Scientist: A histidine on a strand of bacterial methylmalonyl-CoA epimerase meets both a tryptophan and a leucine of this 79-residue minibinder.

The target sequence is: MLGQLNHVAIAVPNVREAGEMYRTKFGAKVSDAVPQPDHGVTTVFVDLGNTKLELLEPLGENSPIAGFLAKNPRGGIHHVCIEVDDIDAACEQVTSEGITITGTGKPRVGAHGKPVVFLHPKDLYGTLVELEQA

The starting binder is: QESEEFSEARLRREFEALGDDVERRKRALERLLSRARTARQRRRAFRVLLQTMGWMGLAGYEDFKELYARAARRAARNQ

The two are predicted to dock like this:
């Protein structure tokens, strides 16, 4: 069921500064910063060819990553996102294996416009895993 | 007394005790929103919920937003 690694999400205090660091020090292809106020973040993508890093900065006073950065003020890997061919079938399979889907347990449209779920890190060796419909 | 329930310190203590438990946080938010009398109380509850949640904040965000939006719509109808 698991397909390509869509992205590794990294929470940072300043996405433009972090993106510029990747561009200048690693010669990486780095996108413009994109505000996503409905999702409480500003994003910058670092394109690696085979996947991407998604740099996330809090946007607004109600950002869903504010707590993470309060505990990790220099930043850090927040989650990994792996594509699946059929998000509904993937939800059924992970649940049957005893893996906890967070929230309602149902896919919702994520910041990238695709249905996603998050898998609880207690079942994944402390890693927050996002599954995204390909 | 009402304002104490919605004080920053009380809200932080309550939500921090719930850790990253999305379902318990949803229930707590729903209860607080049903008792809130002002937009400021609703905004504070929502903000503190997210500020005290660790990495799972992103995982629950759409559900928390829907609860908040629903409460705001109810309050607008009562005006």
């Amino acid at each position: 069921m698991l397909g390509q690694l869509n992205h590794v999400a990294i929470a940072v205090p300043n996405v433009r500064e972090a993106g510029e660091m990747y561009r200048t020090k690693f010669g990486a292809k780095v996108s413009d910063a994109v505000p996503q106020p409905d999702h409480g973040v500003t994003t910058v993508f670092v394109d690696l060819g085979n996947t991407k890093l998604e740099l996330l900065e809090p946007l607004g006073e109600n950002s869903p990553i504010a707590g993470f950065l309060a505990k990790n003020p220099r930043g850090g890997i927040h989650h990994v996102c792996i594509e699946v061919d059929d998000i509904d079938a993937a939800c059924e399979q992970v649940t049957s294996e005893g893996i906890t889907i967070t929230g309602t347990g149902k896919p919702r449209v994520g910041a990238h416009g695709k249905p996603v779920v998050f898998l609880h890190p207690k079942d994944l060796y402390g890693t927050l895993v996002e599954l995204e419909q390909a | 007394q009402e304002s104490e329930e919605f004080s920053e310190a009380r809200l932080r203590r309550e939500f921090e005790a719930l850790g990253d438990d999305v379902e318990r946080r949803k229930r707590a938010l729903e209860r607080l929103l049903s008792r809130a009398r002002t937009a400021r109380q609703r905004r504070r509850a929502f903000r503190v919920l997210l500020q005290t949640m660790g990495w799972m904040g992103l995982a629950g965000y759409e559900d928390f937003k829907e609860l908040y939006a629903r409460a705001a719509r109810r309050a607008a109808r009562n005006q």

Colleague: All structures and binding changes here are predictions, not measurements. Each step mutates the reference, the best binder so far.

Scientist: Binder K26 grazes target T104, and K65 hydrogen-bonds to target D38's backbone. Does K26N with K65Q undermine what the reference does well?

Colleague: Yes, predicted binding weakens. No reliable pose emerges; losing the D38 bond may contribute, but the mutations aren't separated.

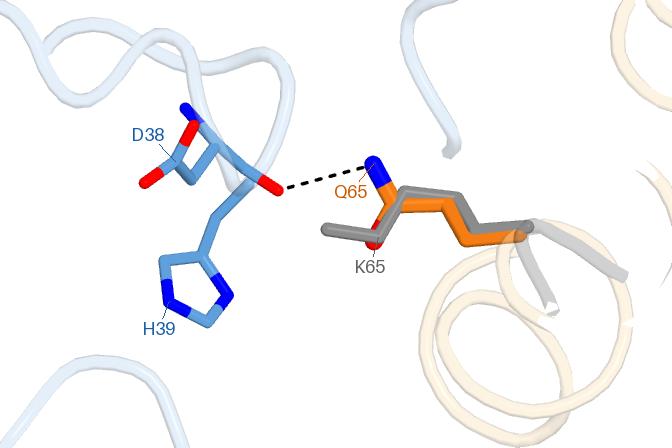
K65Q near target D38 and H39, with the old side chain gray, the new orange and target residues blue. Only one of the repeated predictions is pictured each time, with dashes for its possible hydrogen bonds; a bond that most other predictions lack is treated as absent in the text.

Scientist: L50, in binder helix 4, rests against target N62. What verdict would you give L50F?

Colleague: Very unfavourable; predicted binding drops sharply. The binder finds no convincing placement, perhaps because this version cannot accommodate the ring.

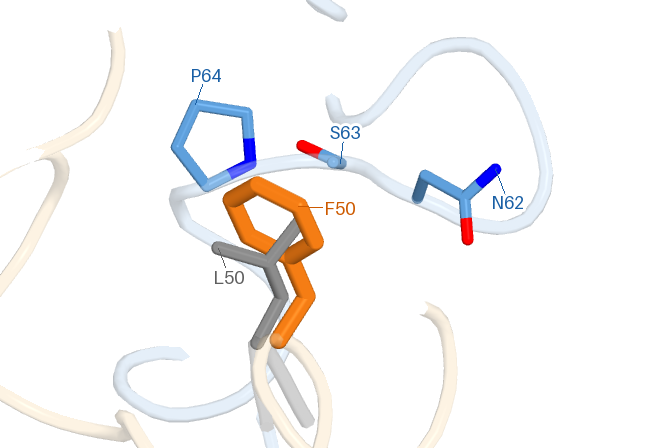
L50F, laid onto the reference pose, near target N62, S63 and P64.

Scientist: A59, in binder helix 5, touches target T102 and F118. How does A59P alter recognition?

Colleague: Predicted recognition improves, making this the reference. Proline keeps both contacts and adds target L128, probably filling the nonpolar patch better.

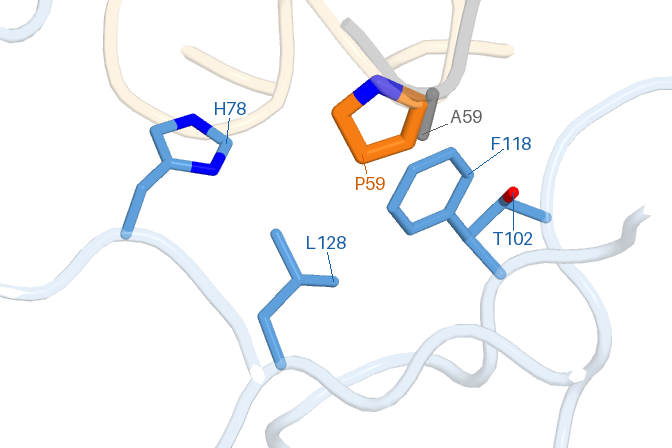
A59P near target T102, F118 and L128.

Scientist: Back to L50, against target N62. Does L50Y enhance affinity?

Colleague: No, predicted affinity is greatly diminished. Tyrosine meets target P64 and bonds backbone to backbone with G67. Binder W55 gains other contacts but loses target F68 and its hydrogen bonds to H78, suggesting a costly shift.

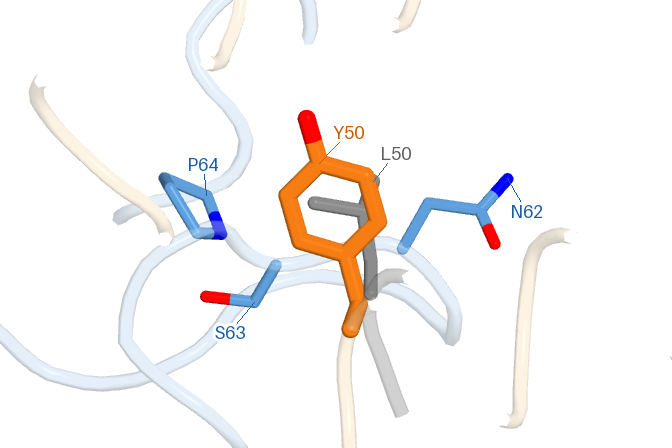
L50Y beside target N62, S63 and P64.

Scientist: K65 bonds to target D38's backbone. Does K65N undermine the reference?

Colleague: Yes, modelled binding falls. Asparagine makes no lasting contact, probably lacking lysine's reach.

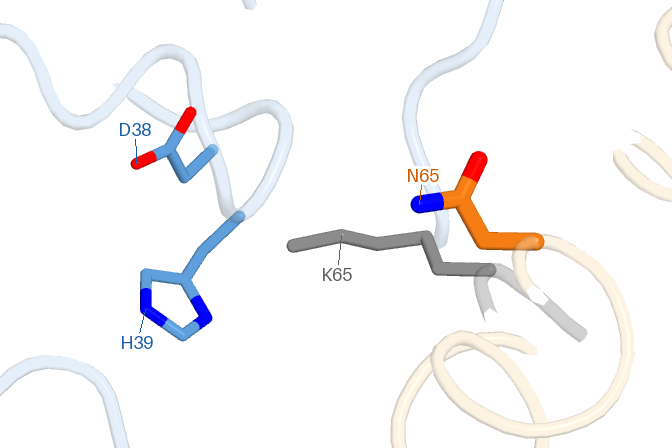
K65N near target D38 and H39.

Scientist: In helix 5, W55 contacts target F68, P121, G126 and L128 and hydrogen-bonds to H78. Binder D63 salt-bridges target R108 and bonds to T104's backbone. Your verdict on W55Y with D63F?

Colleague: Unfavourable; predicted binding goes down. Tyrosine touches target F68, H78 and L128 without the hydrogen bonds, while phenylalanine touches T104 and forfeits the salt bridge. Either loss could matter.

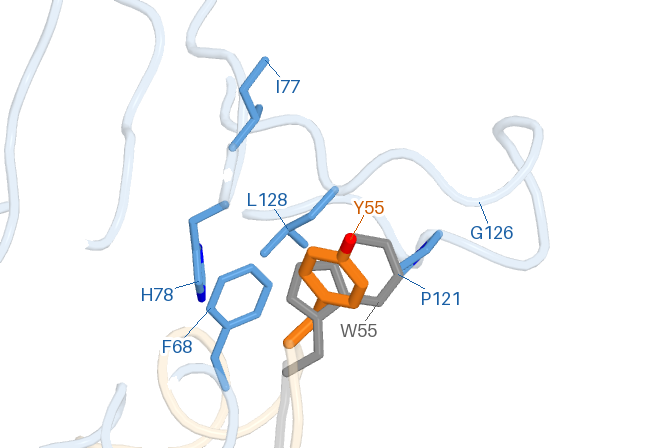
W55Y among target F68, H78, P121 and L128.

Scientist: L50 touches target N62, and E62 in binder helix 5 leans on target R108. How does L50F with E62A alter recognition?

Colleague: Modelled recognition improves, and both join the reference. F50 lies across target N62, S63 and P64, with a backbone bond to G67. Binder A62 still touches R108, and binder R47 gains a backbone bond to N62. Since L50F alone fares badly, the ring may depend on A62, P59 or both.

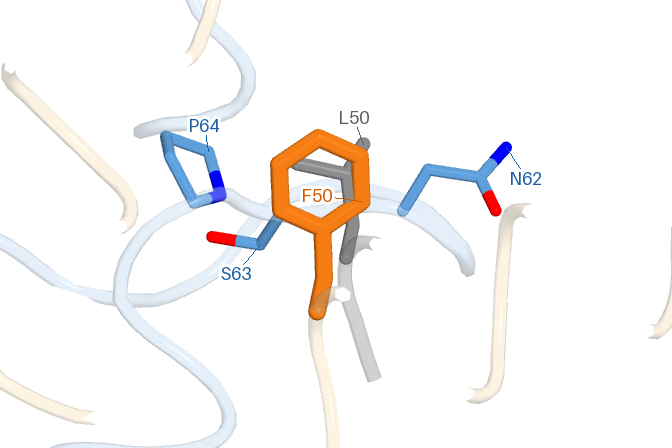
L50F beside target N62, S63 and P64.

Scientist: P59 contacts target T102, F118 and L128, while K65 bonds to target D38. Does P59D with K65E enhance affinity?

Colleague: No, expected affinity is much diminished, with no dependable pose. One new carboxylate would face nonpolar residues and the other an aspartate, both plausibly costly.

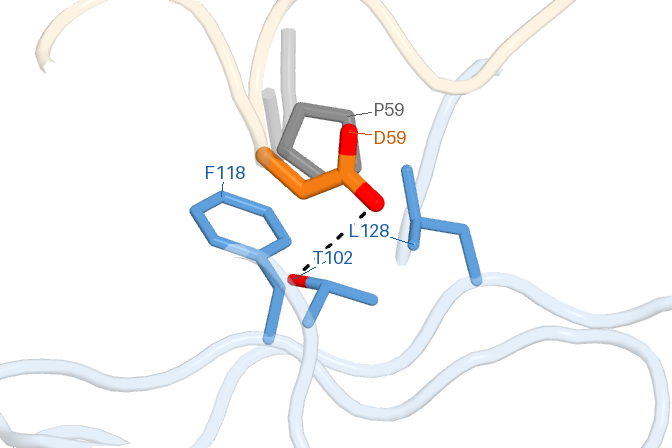
P59D near target T102, F118 and L128.

Scientist: F46 in helix 4 touches target N62; M53, in a binder loop, brushes target G67, F68 and K71. Does F46Y with M53V undermine the reference?

Colleague: Yes, severely in the prediction, leaving the pose uncertain. Branched valine might distort the loop, though tyrosine could also be responsible.

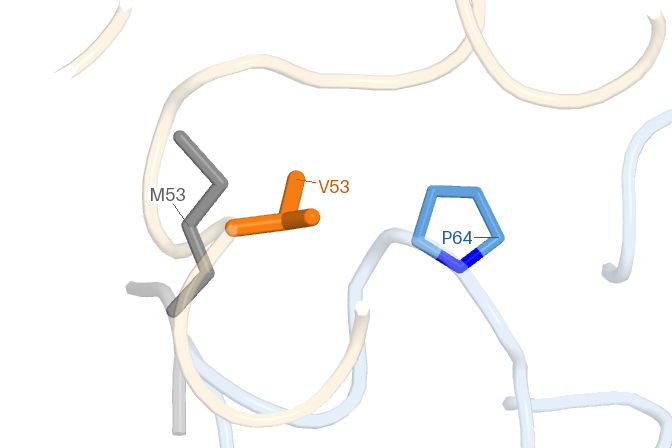
M53V near target P64.

Scientist: Given those light contacts of M53, what verdict would you give M53Q alone?

Colleague: Very unfavourable; computed binding plunges, and no clear pose remains. The contacts don't explain it, though methionine may support the binder's own fold.

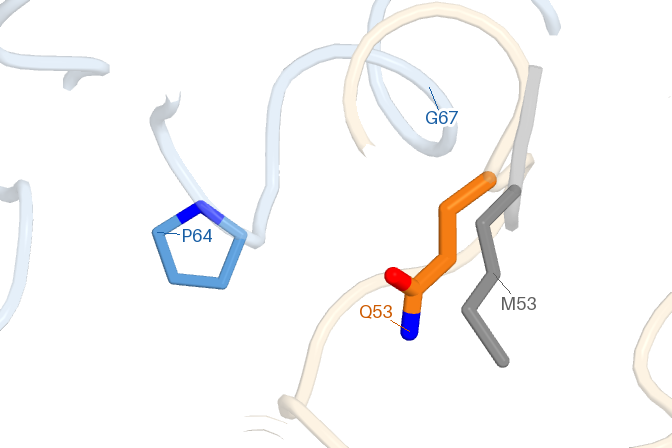
M53Q, overlaid on the reference pose, near target P64 and G67.

Scientist: W55 now contacts target F68, H78, P121 and G126, hydrogen-bonding to H78. How does W55I alter recognition?

Colleague: Predicted recognition improves, so this becomes the reference. Isoleucine touches target F68, H78 and L128 and keeps its backbone bond to H78. A compact hydrophobic group apparently fits better than the broad indole.

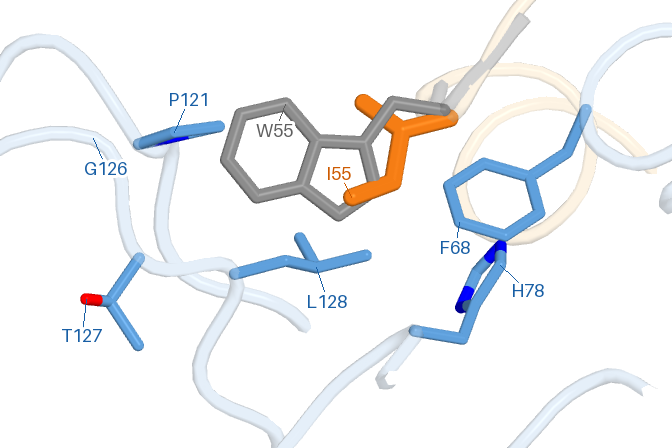
W55I among target F68, H78, P121 and L128.

Scientist: R43, in helix 4, only skims target N62. Does R43K enhance affinity?

Colleague: No, predicted affinity is comparable, and the reference stands. Lysine has no persistent contact, suggesting a peripheral position.

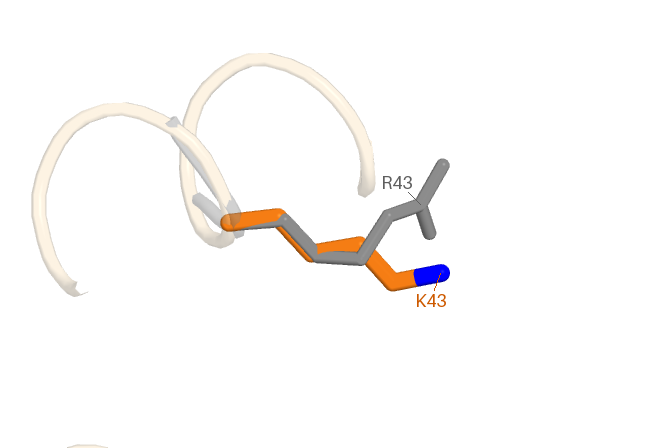
R43K, with no target residue close enough to draw.

Scientist: Also in helix 4, Q51 grazes target G67 and A70, and T52's backbone bonds to target K71. Does Q51E with T52E undermine the reference?

Colleague: Yes, predicted binding suffers greatly, with no trustworthy pose. Adjacent negative charges may destabilise the helix end or resist burial.

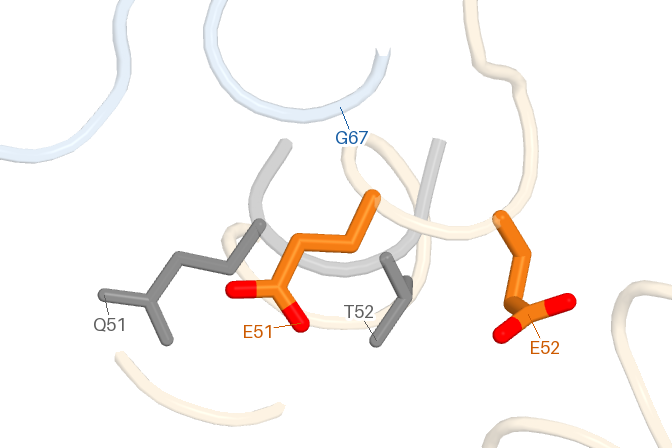
Q51E and T52E near target G67.

Scientist: M53 now shares a backbone bond with target F68, and I55 sits against target F68, H78 and L128. Your verdict on M53K with I55Q?

Colleague: Strongly unfavourable; modelled binding falls steeply, without a settled pose. Both replace hydrophobic side chains with polar ones, which probably pack poorly here.

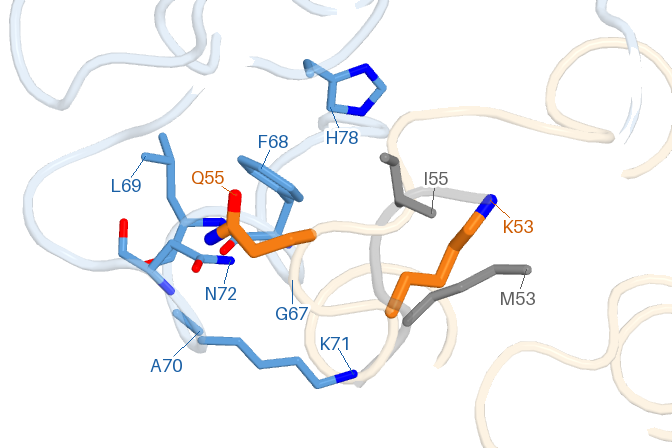
I55Q and M53K, laid onto the reference pose, near target F68, K71 and H78.

Scientist: R47, in helix 4, touches target E61, and its backbone bonds to N62. How does R47K alter recognition?

Colleague: Predicted recognition is essentially unchanged, so R47 stays. Lysine merely brushes both residues, suggesting those contacts add little or the retained charge suffices.

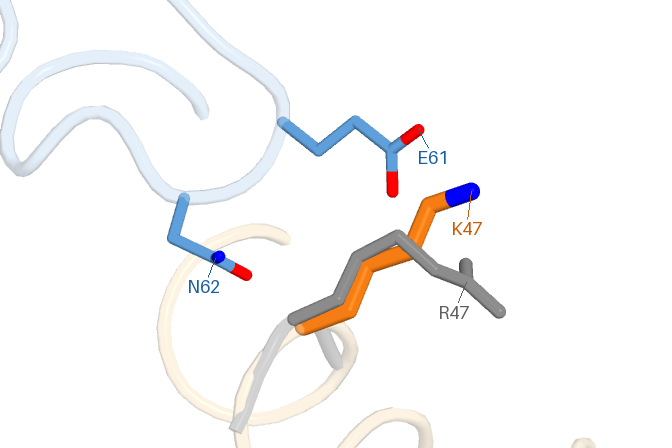
R47K beside target E61 and N62.

Scientist: I55 meets target F68, H78 and L128; P59 meets target T102, F118 and L128. Does I55N with P59D enhance affinity?

Colleague: No, computed affinity is far lower, and no reliable complex appears. Burying polar groups on this patch probably strips their water without compensation.

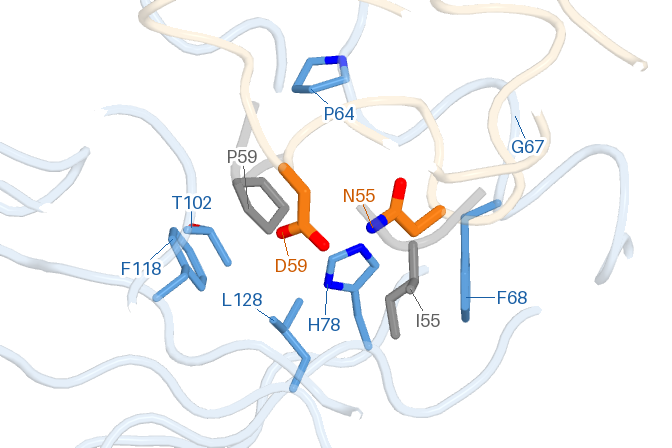
I55N and P59D, overlaid on the reference pose, near target F68, H78, F118 and L128.

Scientist: F46 rests on target N62. Does F46H undermine the reference?

Colleague: No, it keeps pace in predicted binding, but isn't adopted. Histidine still touches N62, and binder M53 gains a backbone bond to target K71. Either ring seems adequate.

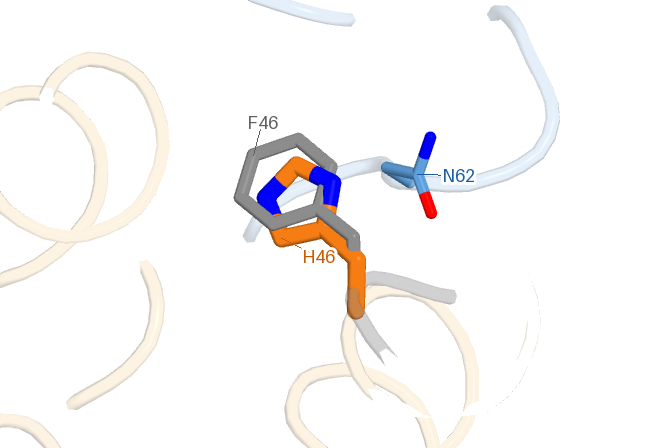
F46H beside target N62.

Scientist: P59 lies against target T102, F118 and L128. What verdict would you give P59V?

Colleague: Unfavourable; expected binding goes down. Valine keeps those partners, but binder L58 loses target F118. Proline's rigidity may position its neighbour.

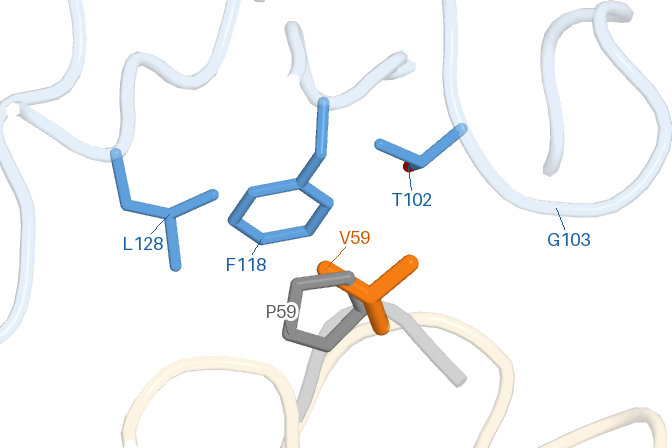
P59V near target T102, F118 and L128.

Scientist: Which design is best overall?

Colleague: The one carrying L50F, W55I, A59P and E62A, predicted to bind far better than the start: QESEEFSEARLRREFEALGDDVERRKRALERLLSRARTARQRRRAFRVLFQTMGIMGLPGYADFKELYARAARRAARNQ

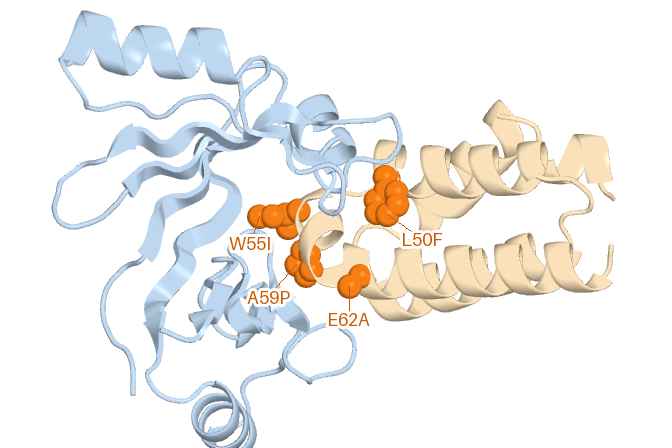
The final complex, target pale blue and binder pale orange, with side chains changed from the start as orange spheres.

Scientist: What does this target want from a binder?

Colleague: The predictions favour a compact hydrophobic centre: I55 against target F68, H78 and L128, and rigid P59 against target T102, F118 and L128. Binder M56, L58 and Y61 add packing, though none is varied. F50 suits target N62 to P64, but its benefit appears only alongside P59 and A62.

At the edge, they favour long K65 reaching target D38, and possibly acidic D63 pairing with target R108. Binder positions 43, 46 and 47 tolerate similar side chains. Keep M53 despite its modest contacts, and avoid tyrosine at 50, paired acids at 51 and 52, and probably polar side chains at 55 or 59, although those appear only in double mutations.